Interviewer: The target is a RING-type domain-containing protein from Amblyomma: MPPRSTRYTLVGFSAELDWRPLVFKEPLQTFRVCSACGLVRKRTAMLPCMHTFCEACYEQSAQEGARTCPRDGRRCEEQDVDWKDFQLEELLETEVGNARSNAGGS

The starting antibody Fv, numbered sequentially along each chain, is: VH: EVKLEESGGGLVQPGGSMKLSCATSGFHFNFYRMDWVRQSPEKGLEWVAEIKIKAYRYATYYAESVKGRFTISRDDSKRRVYLQMNTLRAEDTGIYYCTGTHQVDPGENYWGQGTLVTVSA VL: DVVMTQTPLSLPVSLGNQASISCRSSQSLDDEYDPTQLHWYLQKPGQSPKLLIYKVSNRVSGVPDRFSGSGSGTDFTLKISRVEAEDLGVYFCSQTLFYPYTFGSGTKLEIK

The predicted pose of the binder on its target:
């Protein structure tokens, strides 16, 4: 199993930080990171299968009036989704440096 | 069953234009970045273009040799990716593959069978 | 552009023997913050390339464990411990750390 990245791109938190690859001392907790796109967004859906998705990826998961997890295909109802709003202050408590990202498909 | 099927290739004269299409099924297209890669005896495998998913604002990237002449696009509702090729040159000749890679799981990578593009006077 | 150099270009092998394929990049693929973006593909005759190993050493689901990848920096190796007929074809390494993505020239694995 490959080691997890410590570089993440934040979107929706602030004009200063958004779309800038940031380096953390350790990989962020998996529930903070979208399982479909890898971005870290403020508003995040947690599904019953324990995968989390940013609002944009979650909205793209709908099919035929039913919703399924974008990662594993398990069915879920909208009322079973646990929405979370992360705070920028929580991320700022983590040591952060600036990193230049080569924006390849990695 | 995962399927990627390229179409639109053929014979074209230098300076001409051609549009390739790739129809996909069997995977969650919306969450795969899509690339075009071409193959020729002279240059081997050569990455051509990439388009990211909606979460990345559909950002596009091009090999320098095609920049300004080729345009990659996608239609998430139709699960298709396209490559518009203008001002074609002999060195653009090759088999063009459509390939998709999951944004967070690079072990989920699929290729089509390819479509032949021949640029010849 | 990162140049990917494969050796050998042709690798004749007897069935059941080990094969070893080298891939060297013109600059380091090490990244302090992300796993190394070095991958291996197999193209069988008449087919498109198929991913075998991603991020140096991770086998795609369904790939036999006789395939293994290793390396770091600029030097990477694919090993096949006991070559079978179904393993014949052209092997490519590729990197996706830097745009443009680049591929090696290929190593043709063939029966001796």
């Amino acid at each position: 199993m490959p080691p997890r990245s410590t570089r993440y791109t934040l979107v929706g938190f602030s004009a200063e930080l958004d779309w800038r690859p940031l380096v953390f001392k350790e990989p962020l907790q998996t529930f903070r990171v979208c399982s479909a796109c890898g971005l870290v967004r403020k508003r995040t859906a947690m599904l019953p299968c324990m995968h989390t998705f940013c609002e944009a990826c979650y909205e793209q998961s709908a099919q035929e009036g039913a919703r399924t997890c974008p990662r594993d295909g398990r069915r879920c109802e909208e009322q079973d989704v646990d929405w979370k709003d992360f705070q920028l202050e929580e991320l700022l408590e983590t040591e952060v440096g600036n990193a230049r990202s080569n924006a390849g498909g990695s | 069953e995962v399927k990627l099927e390229e179409s639109g290739g053929g014979l074209v004269q230098p300076g001409g234009s051609m549009k390739l299409s790739c129809a996909t099924s069997g995977f969650h297209f919306n969450f795969y970045r899509m690339d075009w890669v071409r193959q020729s005896p002279e240059k081997g495998l050569e990455w051509v273009a990439e388009i990211k998913i909606k979460a990345y604002r559909y950002a596009t990237y091009y090999a320098e040799s095609v920049k300004g002449r080729f345009t990659i696009s996608r239609d998430d509702s139709k699960r298709r990716v396209y490559l518009q090729m203008n001002t074609l040159r002999a060195e653009d000749t090759g088999i063009y593959y459509c390939t998709g890679t999951h944004q967070v799981d690079p072990g989920e990578n699929y290729w089509g069978q390819g479509t032949l593009v021949t640029v010849s006077a | 552009d990162v140049v990917m150099t494969q050796t050998p270009l042709s690798l004749p092998v007897s069935l059941g023997n080990q094969a070893s394929i080298s891939c060297r990049s013109s600059q380091s693929l090490d990244d302090e913050y992300d796993p190394t973006q070095l991958h291996w593909y197999l193209q069988k005759p008449g087919q498109s390339p198929k991913l075998l190993i991603y991020k140096v050493s991770n086998r795609v689901s369904g790939v036999p464990d006789r395939f293994s990848g290793s390396g770091s920096g600029t030097d990477f190796t694919l090993k096949i411990s006991r070559v079978e007929a179904e393993d014949l074809g052209v092997y490519f390494c590729s990197q996706t750390l830097f745009y443009p993505y680049t591929f090696g020239s290929g190593t043709k694995l063939e029966i001796k």

Designer: All structures and binding outcomes here are computed predictions, not assay measurements.

Interviewer: What does VL p.Asp34Asn/p.Tyr99Val do?

Designer: Predicted affinity falls. Neutral VL Asn34 keeps the hydrogen bond to target Ser5 but loses the salt bridge to Arg7, while VL Val99 no longer reaches target Ala103 and Gly104. Either loss could matter.

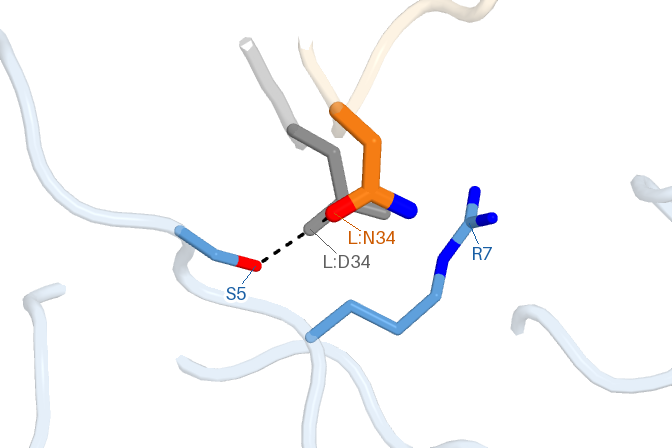
VL p.Asp34Asn beside target Ser5 and Arg7, with the old side chain gray, the new one orange and target residues blue. The close-ups each come from a single predicted structure, whose polar contacts are dashed; the text counts only contacts that most of the models share.

Interviewer: And VH p.Arg33Gly/VL p.Tyr101Met?

Designer: Computed binding holds level. VH Arg33 only grazed the target, and losing VL Tyr101's hydrogen bond to the target's Gly105 backbone seems to cost little.

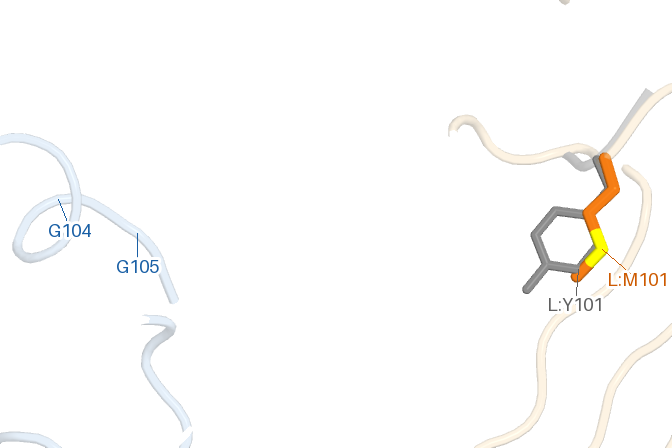
VL p.Tyr101Met near target Gly104 and Gly105.

Interviewer: What about VH p.Tyr56Leu/VL p.Asp34Gly?

Designer: It comes out behind in the prediction. VH Leu56 still touches target Leu39 but cannot hydrogen-bond to the Cys37 backbone as tyrosine did. VL Gly34 also gives up the salt bridge to target Arg7.

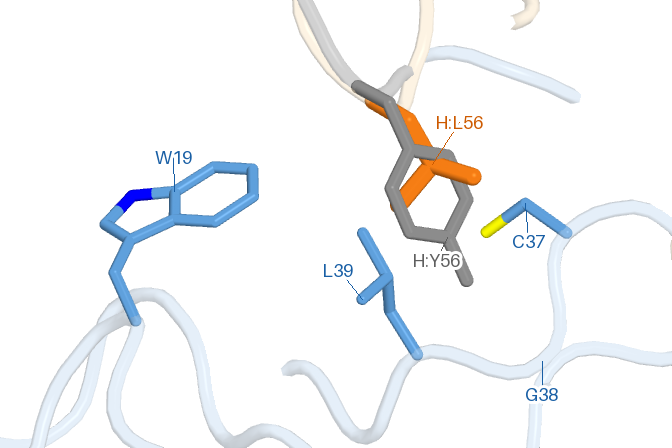
VH p.Tyr56Leu with target Trp19, Cys37 and Leu39.

Interviewer: Suppose the mutant is VH p.Tyr56Leu/p.Arg57Gly.

Designer: Predicted affinity falls sharply, and no reliable complex emerges. Removing both the tyrosine against target Cys37 and the arginine against target Trp19 may leave CDR-H2 too little grip.

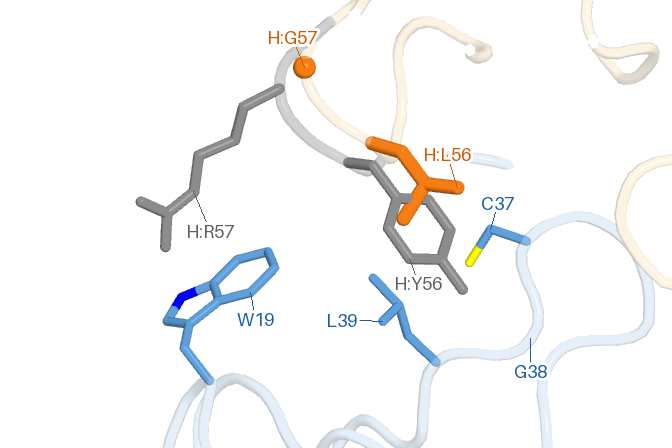
VH p.Tyr56Leu/p.Arg57Gly near target Trp19, Cys37 and Leu39.

Interviewer: How does VH p.Ala55Pro/p.Tyr56Ser fare?

Designer: It is expected to be a much weaker binder, and its placement is uncertain. Proline may distort the loop where VH Ala55's backbone bonded to target Arg41, and serine cannot replace the ring against target Leu39.

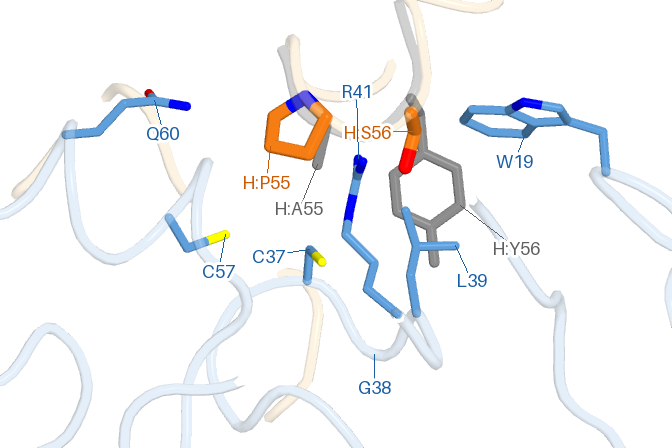
VH p.Ala55Pro/p.Tyr56Ser near target Cys37, Leu39 and Arg41.

Interviewer: What happens with VH p.His28Phe/p.Tyr56Trp?

Designer: Computed binding goes up, making this the best design so far. VH Trp56 keeps the bond to the target's Cys37 backbone, and its larger ring spans Leu39 and Trp19. VH Phe28 rests against target Gln60 and Ser61, whereas histidine only brushed Thr68 and Pro70. Together they probably bury more surface, outweighing the lost bond to target Arg41.

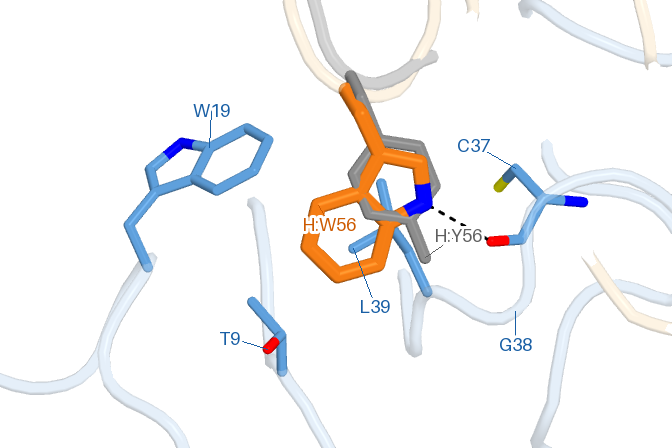
VH p.Tyr56Trp with target Trp19, Cys37 and Leu39.

Interviewer: Building on that, VL p.Asp31Asn/p.Thr96Gln/p.Leu97Lys?

Designer: This mutant comes out ahead in the prediction and becomes the best design so far. VL Asn31 gives up a salt bridge to target Arg7, but VL Gln96 and Lys97 both form backbone hydrogen bonds with target Ser106; Leu97 had paired with Gly104. The repositioned target tail may help, though no change is isolated.

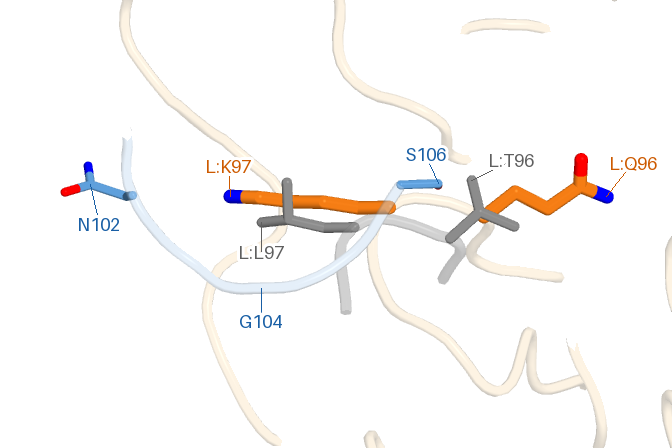
VL p.Thr96Gln/p.Leu97Lys with target Asn102, Gly104 and Ser106.

Interviewer: With those changes kept, what of VH p.Ala55Tyr/VL p.Glu32Tyr?

Designer: Predicted affinity drops steeply. VH Tyr55 extends beyond target Cys37 to Ala56 and Cys57, VL position 32 stays peripheral, and VL Gln96 and Tyr99 lose target Ser106. Crowding is possible, but the contacts do not explain so large a fall.

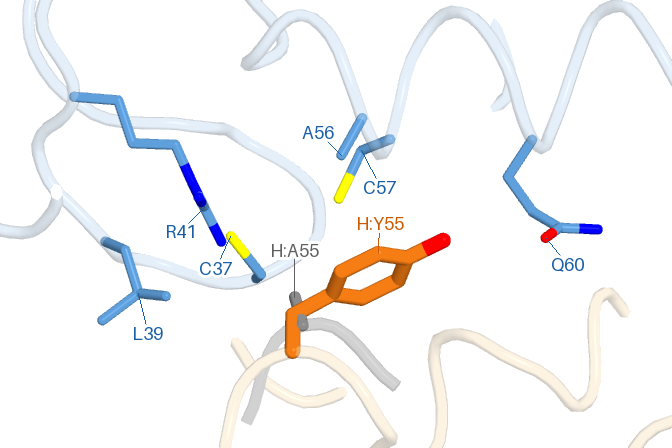
VH p.Ala55Tyr among target Cys37, Ala56 and Cys57.

Interviewer: And VH p.Asp105Arg/VL p.Tyr101Ser?

Designer: Computed binding goes far down. VH Asp105 formed a salt bridge with target Arg71; arginine instead puts two positive charges together. Repulsion is the likelier cause, since VL Tyr101 hardly touched the target.

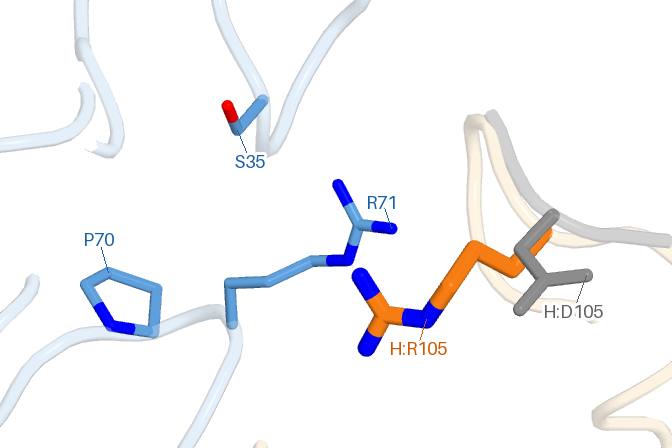
VH p.Asp105Arg beside target Pro70 and Arg71.

Interviewer: What about VH p.Phe31Thr/p.Arg57Lys/VL p.Tyr33Lys?

Designer: It comes out far behind in the prediction, without a dependable binding mode. VH Phe31 covered target Ala36, Cys57, Gln60 and Pro70, VH Arg57 met target Trp19, and VL Tyr33 lay against target Val23. Losing two aromatic rings plausibly hurts, but the effects cannot be separated.

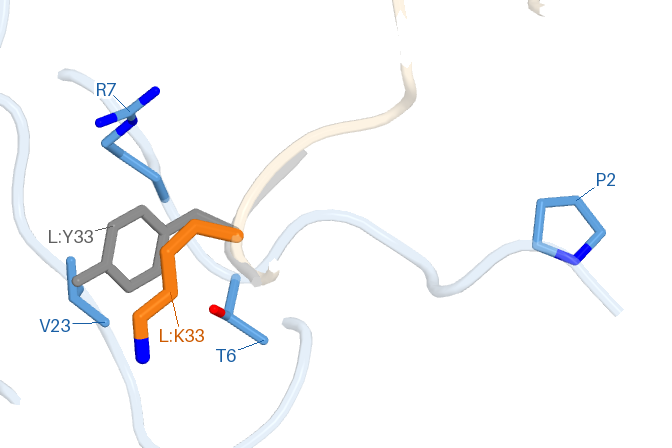
VL p.Tyr33Lys near target Thr6, Arg7 and Val23.

Interviewer: How about VH p.Arg57Glu/VL p.Tyr33Trp/p.Tyr99Asp?

Designer: Predicted affinity is essentially unchanged. VH Glu57 still contacts target Trp19, suggesting that positive charge is unnecessary there. VL Trp33 retains backbone bonds to target Ser5 and Thr6 and the contact with Val23, while VL Asp99 lets go of target Ser106.

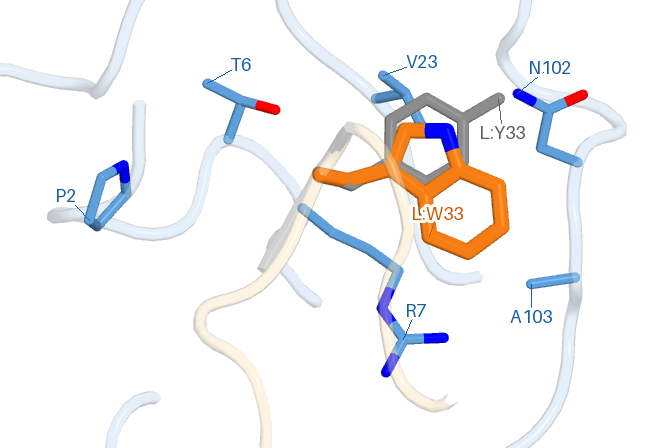
VL p.Tyr33Trp with target Thr6, Arg7 and Val23.

Interviewer: What does VH p.Lys54Asp/p.Arg57Tyr/p.Asp105His give?

Designer: It is expected to be a far weaker binder, with no trustworthy fit. Histidine removes the negative partner of target Arg71, tyrosine may sit poorly against target Trp19, and VH Lys54 only skimmed target Gln60. The cause remains unclear.

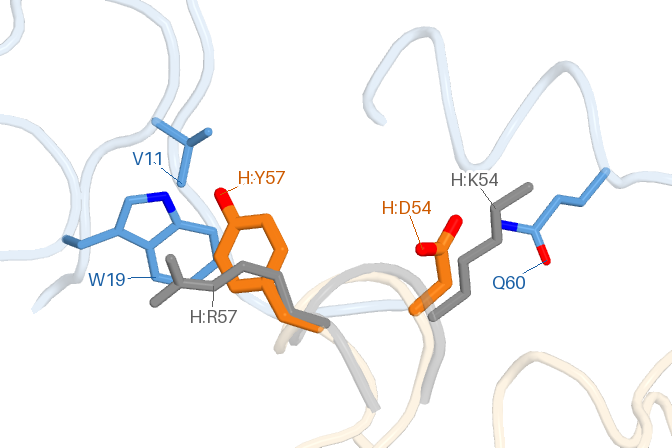
VH p.Lys54Asp/p.Arg57Tyr laid onto the earlier design's pose, near target Trp19 and Gln60.

Interviewer: And VH p.Trp56Phe/VL p.Phe98Asn/p.Tyr99Phe?

Designer: Computed binding goes down. VH Phe56 touches target Cys37 and Leu39 but misses Thr9 and Trp19, and has no donor for the Cys37 backbone. That probably matters more than the VL changes, which make minor contacts around target Gly105.

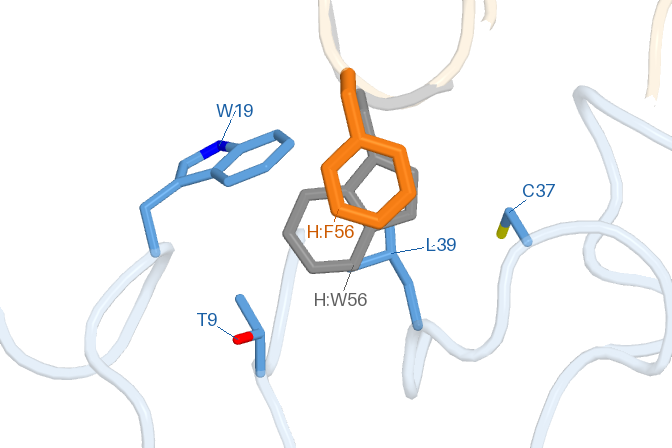
VH p.Trp56Phe with target Thr9, Trp19, Cys37 and Leu39.

Interviewer: What follows from VH p.Asp105Gly/VL p.Tyr99Phe/p.Tyr101His?

Designer: It draws level in the prediction. VL Phe99 shifts to target Gly104 and Gly105, and VL His101 stays marginal. VH Gly105 loses the salt bridge to target Arg71, so that bridge appears dispensable here, and the arginine mutant may have suffered more from repulsion.

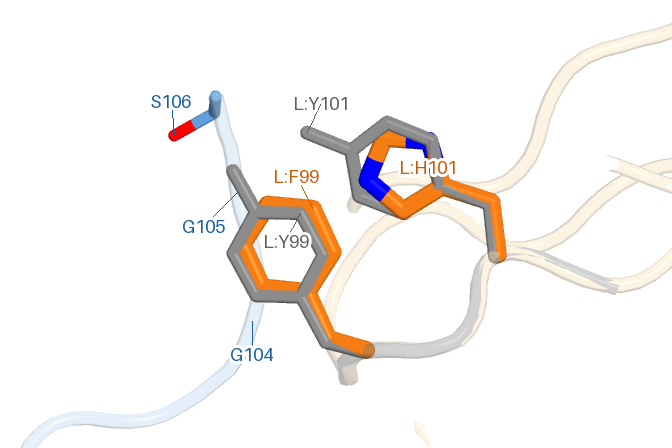
VL p.Tyr99Phe/p.Tyr101His near target Gly104, Gly105 and Ser106.

Interviewer: And VH p.Val104Tyr/VL p.Tyr99Gly/p.Tyr101Phe?

Designer: Predicted affinity falls. VH Tyr104 keeps target Ser35 but trades Cys37 for Cys34 and Ala36, while VL positions 96, 99 and 101 lose target Ser106. Since other mutants tolerate changes at VL 99 and 101, the bulky tyrosine is the likelier cause.

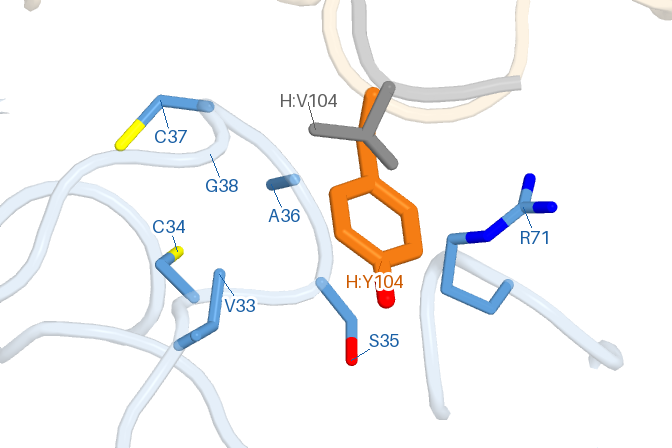
VH p.Val104Tyr beside target Cys34, Ser35, Ala36 and Cys37.

Interviewer: Which design is best overall?

Designer: The one carrying VH p.His28Phe/p.Tyr56Trp and VL p.Asp31Asn/p.Thr96Gln/p.Leu97Lys. It is expected to be a much stronger binder than the start, and its interface is modelled confidently: VH: EVKLEESGGGLVQPGGSMKLSCATSGFFFNFYRMDWVRQSPEKGLEWVAEIKIKAWRYATYYAESVKGRFTISRDDSKRRVYLQMNTLRAEDTGIYYCTGTHQVDPGENYWGQGTLVTVSA VL: DVVMTQTPLSLPVSLGNQASISCRSSQSLDNEYDPTQLHWYLQKPGQSPKLLIYKVSNRVSGVPDRFSGSGSGTDFTLKISRVEAEDLGVYFCSQQKFYPYTFGSGTKLEIK

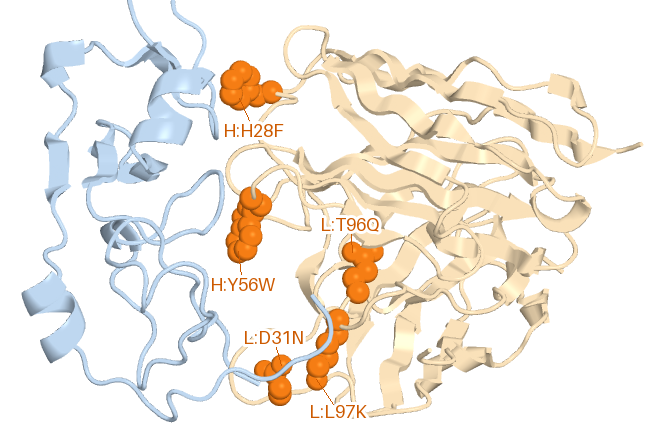
The final complex, with the target pale blue, the binder pale orange and side chains that differ from the start as orange spheres.

Interviewer: What does this target want from a binder?

Designer: The predictions favor close packing around target Ser35 to Leu39. VH 56 suits a large aromatic that donates a hydrogen bond to the target's Cys37 backbone, with compact neighbors such as VH Ala55 and Val104. Phenylalanines at VH 28 and 31 cover the region around target Gln60. In VL, the predictions favor an aromatic at 33 against target Val23, aspartate at 34 facing target Arg7, and backbone bonds from 96 and 97 to the target's tail; 99 and 101 look permissive.

They disfavor smaller side chains at VH 56, proline or tyrosine at VH 55, tyrosine at VH 104, and positive charge facing target Arg71. Every mutant combines changes, so each single-position preference remains an inference.